# Designing a minibinder against a CENP-V/GFA domain protein

The target was a CENP-V/GFA domain-containing protein from Tamilnaduibacter salinus, possibly represented here by just one domain.

Target sequence: MTDLKHYHLTGGCACGAVRFEIESLMRPIIGCHCETCRRTSGHYWAATRGYRKDLRLLEDRGLKWFASSDVARRGFCQECGSSLLYEEYGSPEVSISGGVIDPPTGMSLAEHIGTAEASDYYGVHDPVPRHAECRISDRWRLPPLES

Starting 94-residue binder: GERAEKRRRALEELEEIERLLERAERVAEELEEREEEMEEGERERKKAFARRVIARVARFVWEYAEELGPRGDELYYRIKDIADRGRLDMGFHQ

Structure prediction before any mutation:
């Protein structure tokens, strides 16, 4: 049974213009099938999440942000196009693409959300839980930060 | 100085933010409990109000993160809960 765990990970975009390190309590990978996630990442977006204060940008010359809604922005590499980060305005948390984390990650995909908006070119065949709406299971929510 | 002034503005605005949040929380609870029974016009007005409050509070927390400290985290989790309970399509997907 997978739970929230403490990880120490590195990662970055395809070209090296964005690199990061994170040492944080994190949830497993969750796949989001909503239209915005699909359009910004080129497929359903498989991401983990940890605390923003624990993320350190080792190289940020390529990092650019797209305000994807009134409440969120998405970080990508302007040089190579890699989709990397998702931040909700005001949040102490940050989501990170599983695909840009240097393996071995120690992570697995644990559930799918937003499947009502999945495209017709693919199916979901793994046995993990799936939810039509974009709402993760409570067990994967990070606890609030203590001061 | 500039920091003291910004902190004062944050504290002044926080009262209105709290009032809006309390209203939006009641709306979210109502949506969670009886959305299926609401007329379409009522439902859309309530969802629109909640979305506006969420966006307003998110930007407030973002602007005043340093001045708010842990209070900002609390406000963020409250708007996240409003979005969840109201089943609002706000882009809170992760």

The target's site consisted mostly of strands and loops, including the stretch from Glu88 to Glu93 and a charged patch around Glu133, Arg135 and Arg141. The binder faced it with helices 2 and 3 and a C-terminal loop. All structures and binding changes came from computation, not measurement. Each trial was compared with the working design, the best one so far.

## Trial 1: Y77F

For Y77F, the predicted outcome was a large loss of affinity. Tyr77, on binder helix 3, had lain against target Pro92, Glu93 and Pro144 and hydrogen-bonded to Glu93. The variant could not be placed reliably. Phenylalanine lacks only the hydroxyl, suggesting that this group mattered.

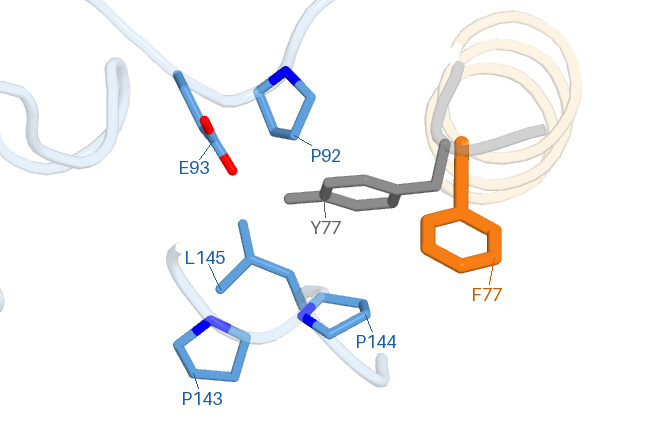
Y77F near target Pro92, Glu93 and Pro144, with the old side chain gray, the new one orange and target residues blue. Only one of the repeated predictions is pictured each time, with dashes for its possible hydrogen bonds; the text counts only contacts that most of the models share.

## Trial 2: Y77F and D84N

Combining Y77F with D84N gave a looser predicted binder. Phe77 retained only target Pro144. Further along helix 3, neutral Asn84 hydrogen-bonded to target Arg135 but lost aspartate's salt bridge to Arg141. The contacts did not explain why the pair suffered less than Y77F alone.

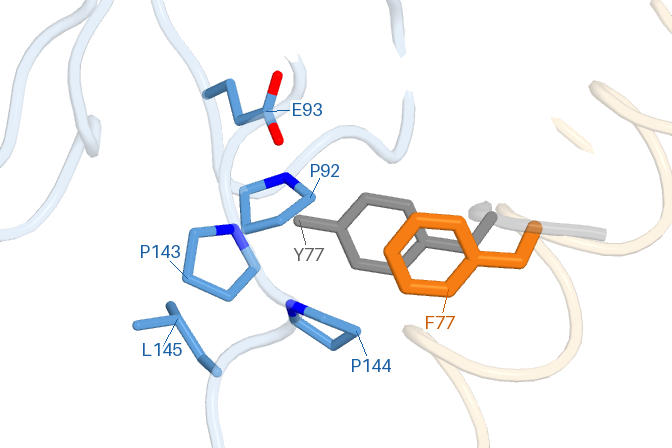
Y77F beside target Pro92, Glu93 and Pro144.

## Trial 3: Y76L

With Y76L in place, modelled binding fell sharply. Tyr76, on binder helix 3, had hydrogen-bonded to target Arg49 and Glu88 while resting on Gly90, Ser91 and Pro92. No dependable complex emerged, plausibly because leucine offers neither a flat ring nor a polar tip.

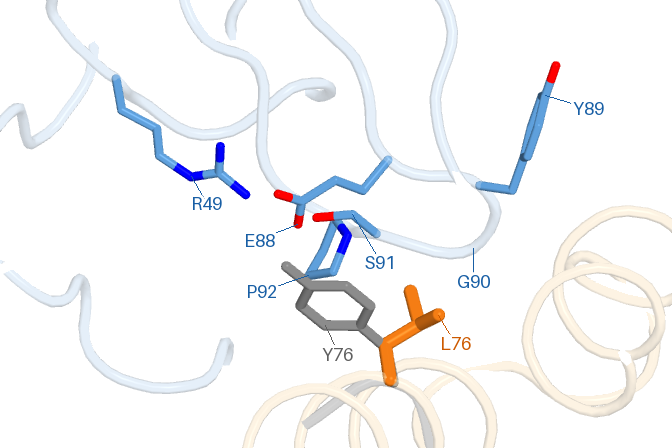
Y76L overlaid on the earlier design's pose, near target Arg49, Glu88 and Pro92.

## Trial 4: P70E and D73S

P70E with D73S made predicted binding about the same. On helix 3, Glu70 met target Ser147 as proline had, while the shorter Ser73 only grazed Gly90 and the Pro92 that aspartate had leaned on. These contacts seemed adaptable, but neither swap was kept.

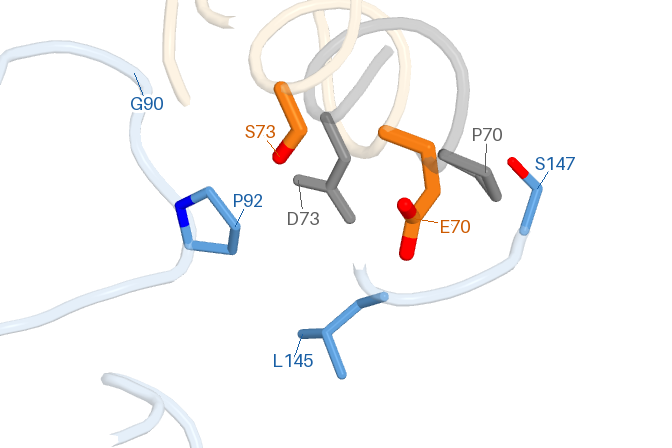
P70E and D73S near target Gly90, Pro92 and Ser147.

## Trial 5: W62A and Y76H

The W62A and Y76H variant was predicted to reduce affinity. Trp62, on binder helix 2, had covered target Arg73 and Tyr89; alanine reached only Tyr89. His76 still hydrogen-bonded to target Glu88 but lost Arg49 and Pro92. Either smaller side chain could have contributed.

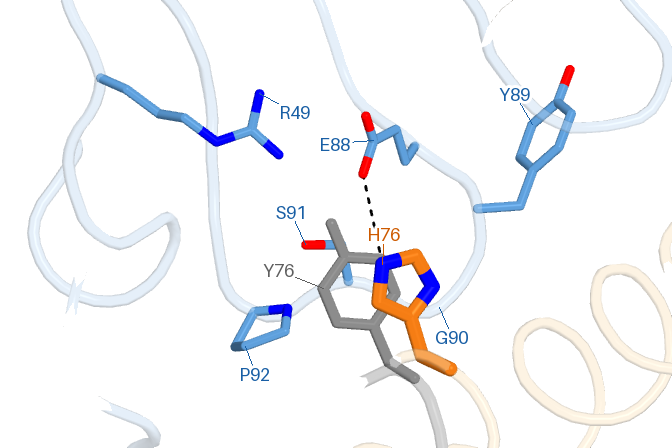
Y76H beside target Arg49, Glu88 and Pro92.

## Trial 6: V61I and W62I

For V61I with W62I, the prediction was a loss of affinity. On helix 2, Ile61 kept valine's contact with target Gly90, while Ile62 held Tyr89 but lost Arg73. Binder Lys80 also lost its salt bridge to target Glu88, so the cost may have extended beyond the swapped positions.

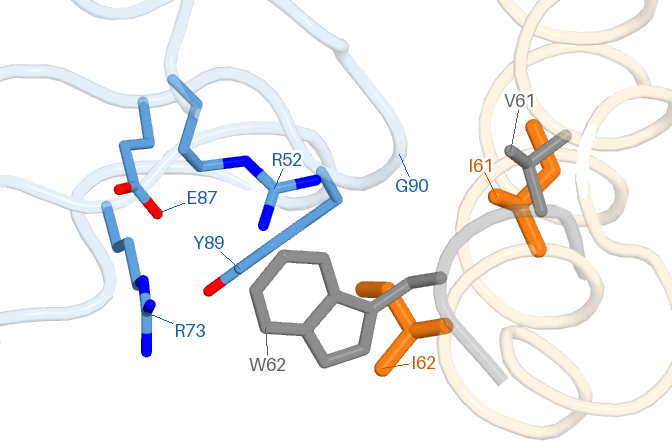
V61I and W62I near target Arg73, Tyr89 and Gly90.

## Trial 7: Y76H and M90V

Y76H with M90V yielded a binder expected to hold more loosely. His76 again missed target Arg49 and Pro92, though it hydrogen-bonded to the Tyr89 backbone. In the binder's loop, Met90 had touched target Val71 and made a backbone hydrogen bond to Ser69; valine merely brushed them. Either swap might have been responsible.

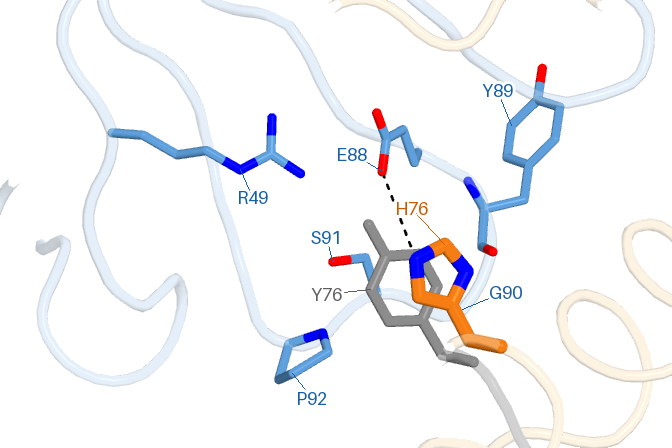
Y76H near target Arg49, Glu88 and Tyr89.

## Trial 8: A58Y

With A58Y, computed binding dropped steeply. Ala58, on binder helix 2, had sat against target Tyr89, and the variant found no trustworthy placement. A methyl group already in contact probably left too little room for an aromatic ring.

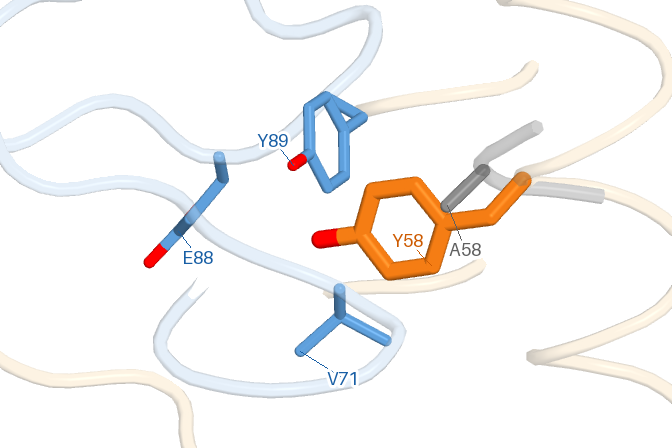
A58Y near target Val71, Glu88 and Tyr89.

## Trial 9: V61Q and R87Y

V61Q and R87Y made predicted binding much weaker. Gln61 still met target Gly90. In the binder's loop, Tyr87 gave up arginine's salt bridge to target Glu133 and found no lasting partner. Losing that charge pair was a plausible cause, as was putting a polar amide at position 61.

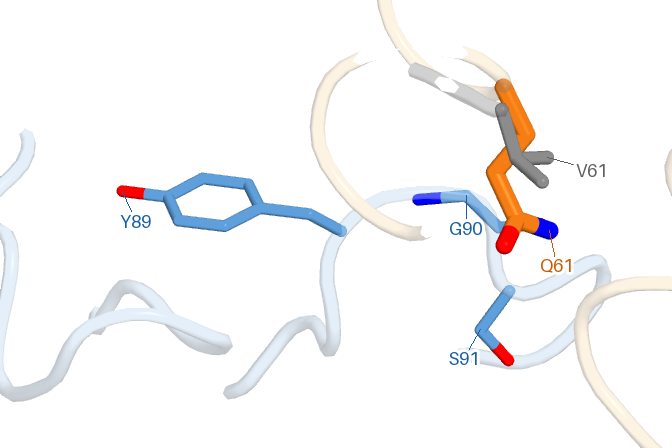
V61Q beside target Tyr89, Gly90 and Ser91.

## Trial 10: V61L

V61L was roughly neutral for predicted affinity. Leucine touched target Gly90 as valine had, and binder Ala55 and Ala58 picked up target Asp70 and Val71. A larger aliphatic side chain apparently fitted, but the working design stayed unchanged.

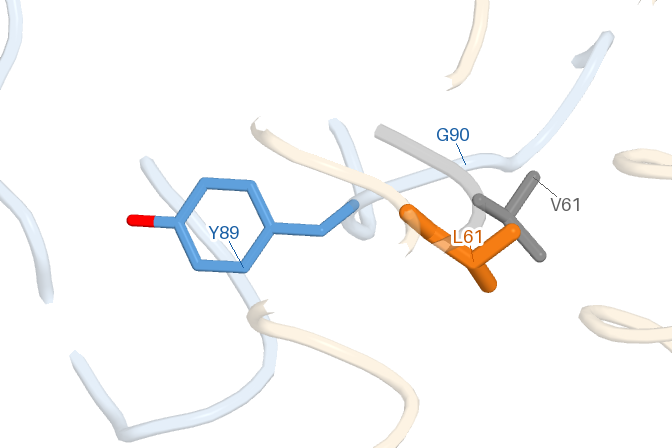
V61L beside target Tyr89 and Gly90.

## Trial 11: K80R

For K80R, the predicted outcome was a gain of affinity. On binder helix 3, Lys80 had formed a salt bridge with target Glu88; Arg80 paired with Glu93 instead. It remained near the like-charged target Arg49 and Arg141, so the gain probably came from its longer, broader side chain suiting the new partner. K80R entered the working design.

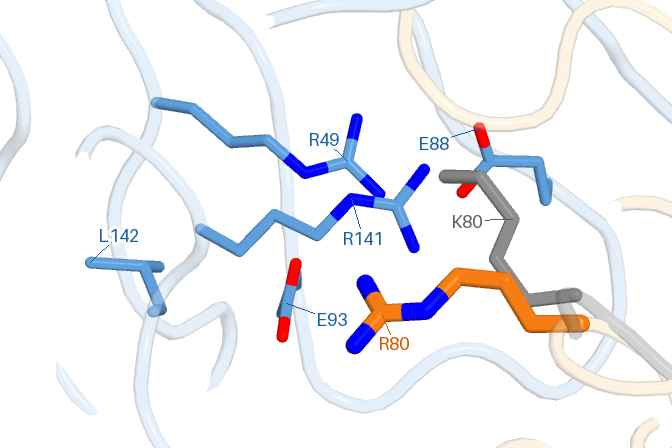
K80R among target Arg49, Glu88, Glu93 and Arg141.

## Trial 12: W62K and Y76H

W62K with Y76H produced a far looser predicted binder. In the updated working design, Trp62 spanned target Arg52, Arg73, Tyr89 and Gly90; lysine kept only Tyr89. His76 again lacked target Arg49 and Pro92. This pairing could not separate the effects of the swaps.

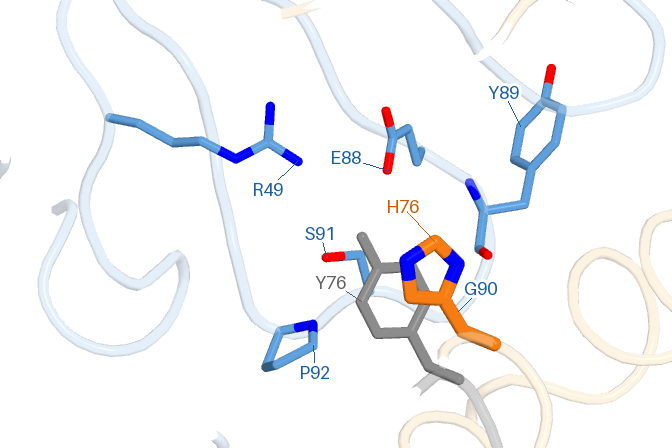
Y76H alongside target Arg49, Glu88 and Pro92.

## Trial 13: G72A and Y76H

With G72A and Y76H, modelled binding fell heavily. Gly72, on binder helix 3, had only skimmed target Gly90, and the variant had no credible bound arrangement. An added methyl might have crowded that loop, but removing Tyr76 could also account for the loss.

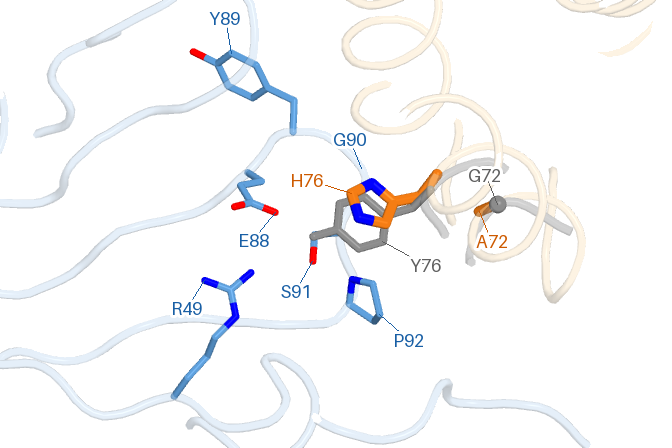
G72A and Y76H near target Glu88, Gly90 and Pro92.

## Trial 14: W62I and D84W

W62I and D84W made expected binding far weaker. Ile62 retained only target Tyr89. Trp84 lay against target Arg135 and Ile136, with a backbone hydrogen bond to Arg135, but lost the Arg141 salt bridge. Added bulk may have been a poor substitute for charge, although position 84 was not changed alone.

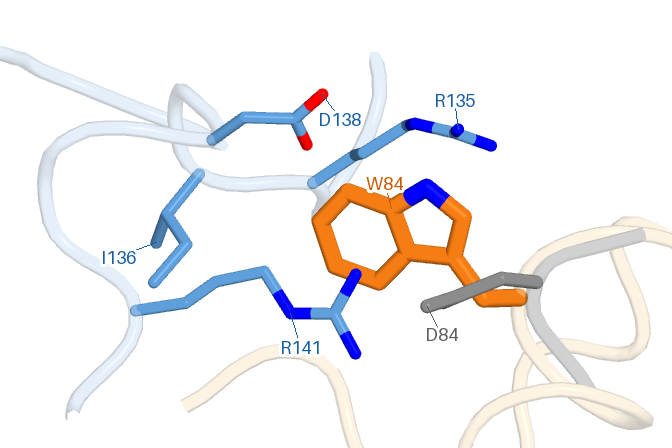
D84W near target Arg135, Ile136 and Arg141.

## Trial 15: R59V and D84K

The R59V and D84K variant was predicted to reduce affinity greatly. On helix 2, Arg59 had hydrogen-bonded to the backbone of target Asp70 and touched Tyr89; valine scarcely reached either. Lys84 found a salt bridge with target Asp138 but brought positive charge beside Arg141. That repulsion was a reasonable, unproven explanation.

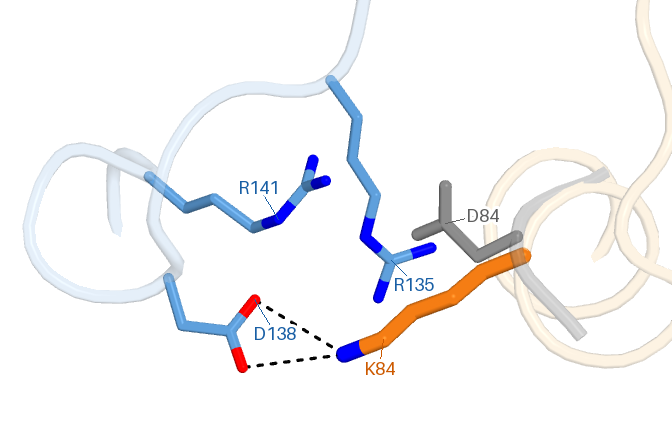
D84K among target Arg135, Asp138 and Arg141.

## Trial 16: Y76H

For Y76H alone, the prediction was a large loss of affinity. Histidine hydrogen-bonded to target Glu88 and the Tyr89 backbone but missed Arg49 and Pro92, and binder Arg80 switched from target Glu93 to Glu88. Histidine's shorter reach seemed insufficient, and this swap could by itself explain the losses in trials 12 and 13.

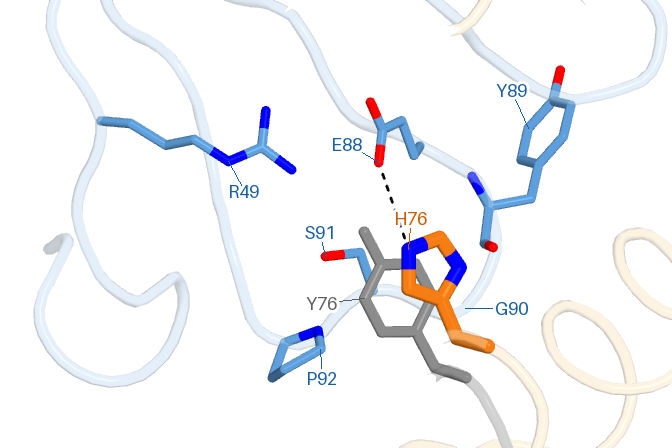
Y76H near target Arg49, Glu88, Tyr89 and Pro92.

## Trial 17: V61L and W62K

V61L with W62K gave a much tighter predicted binder. Leu61 now lay against target Tyr89 as well as Gly90, while Lys62 kept only Tyr89 from tryptophan's broad footprint. Binder Ala55 gained target Asp70, Ala58 moved from Tyr89 to Val71, and Arg59 lost its hold on Asp70 and Tyr89.

Helix 2 may have settled more comfortably, though the contacts did not explain the size of the gain. V61L had been about neutral before K80R, and W62K was never tried alone, so neither earned sole credit. Both were kept.

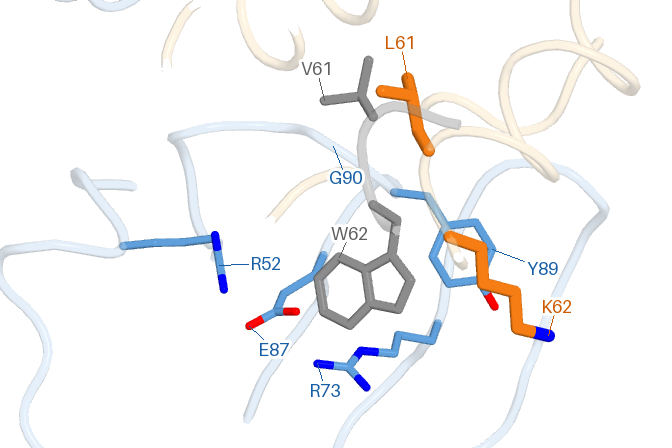
V61L and W62K near target Arg52, Arg73, Tyr89 and Gly90.

## What the target wants from a binder

The best design carried V61L, W62K and K80R, and was predicted to bind far more tightly than the start, with a confidently modelled interface.

Final sequence: GERAEKRRRALEELEEIERLLERAERVAEELEEREEEMEEGERERKKAFARRVIARVARFLKEYAEELGPRGDELYYRIRDIADRGRLDMGFHQ

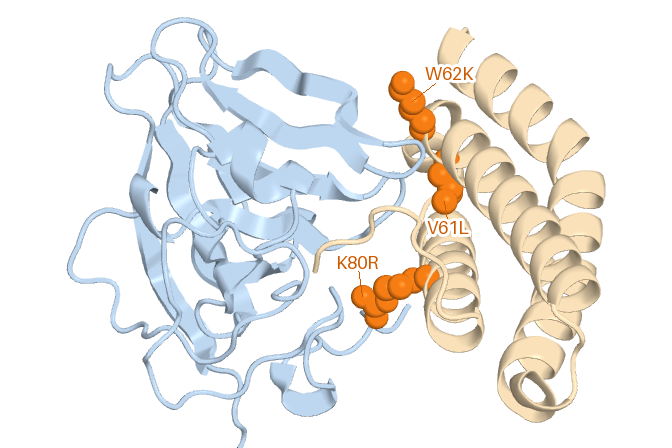
The final complex, with the target pale blue, the binder pale orange and side chains differing from the start as orange spheres.

On binder helix 3, the predictions favored tyrosines whose rings could rest on the target and whose hydroxyls could reach polar partners: Tyr76 at target Arg49 and Glu88, and Tyr77 at target Glu93. They also preferred arginine to lysine at position 80. Evidence from paired swaps, which is less direct, supported keeping binder Asp84 opposite target Arg141 and binder Arg87 opposite target Glu133.

On helix 2, they favored a small residue at 58 and the combination of Leu61 and Lys62 against target Tyr89; a large aromatic at 62 was not required. Binder residues 91 to 94 also contacted the target but were never varied.

The clearest swaps to avoid were leucine or histidine at 76, phenylalanine at 77 and tyrosine at 58. Every variant that removed the negative charge at 84 was also predicted to bind more weakly.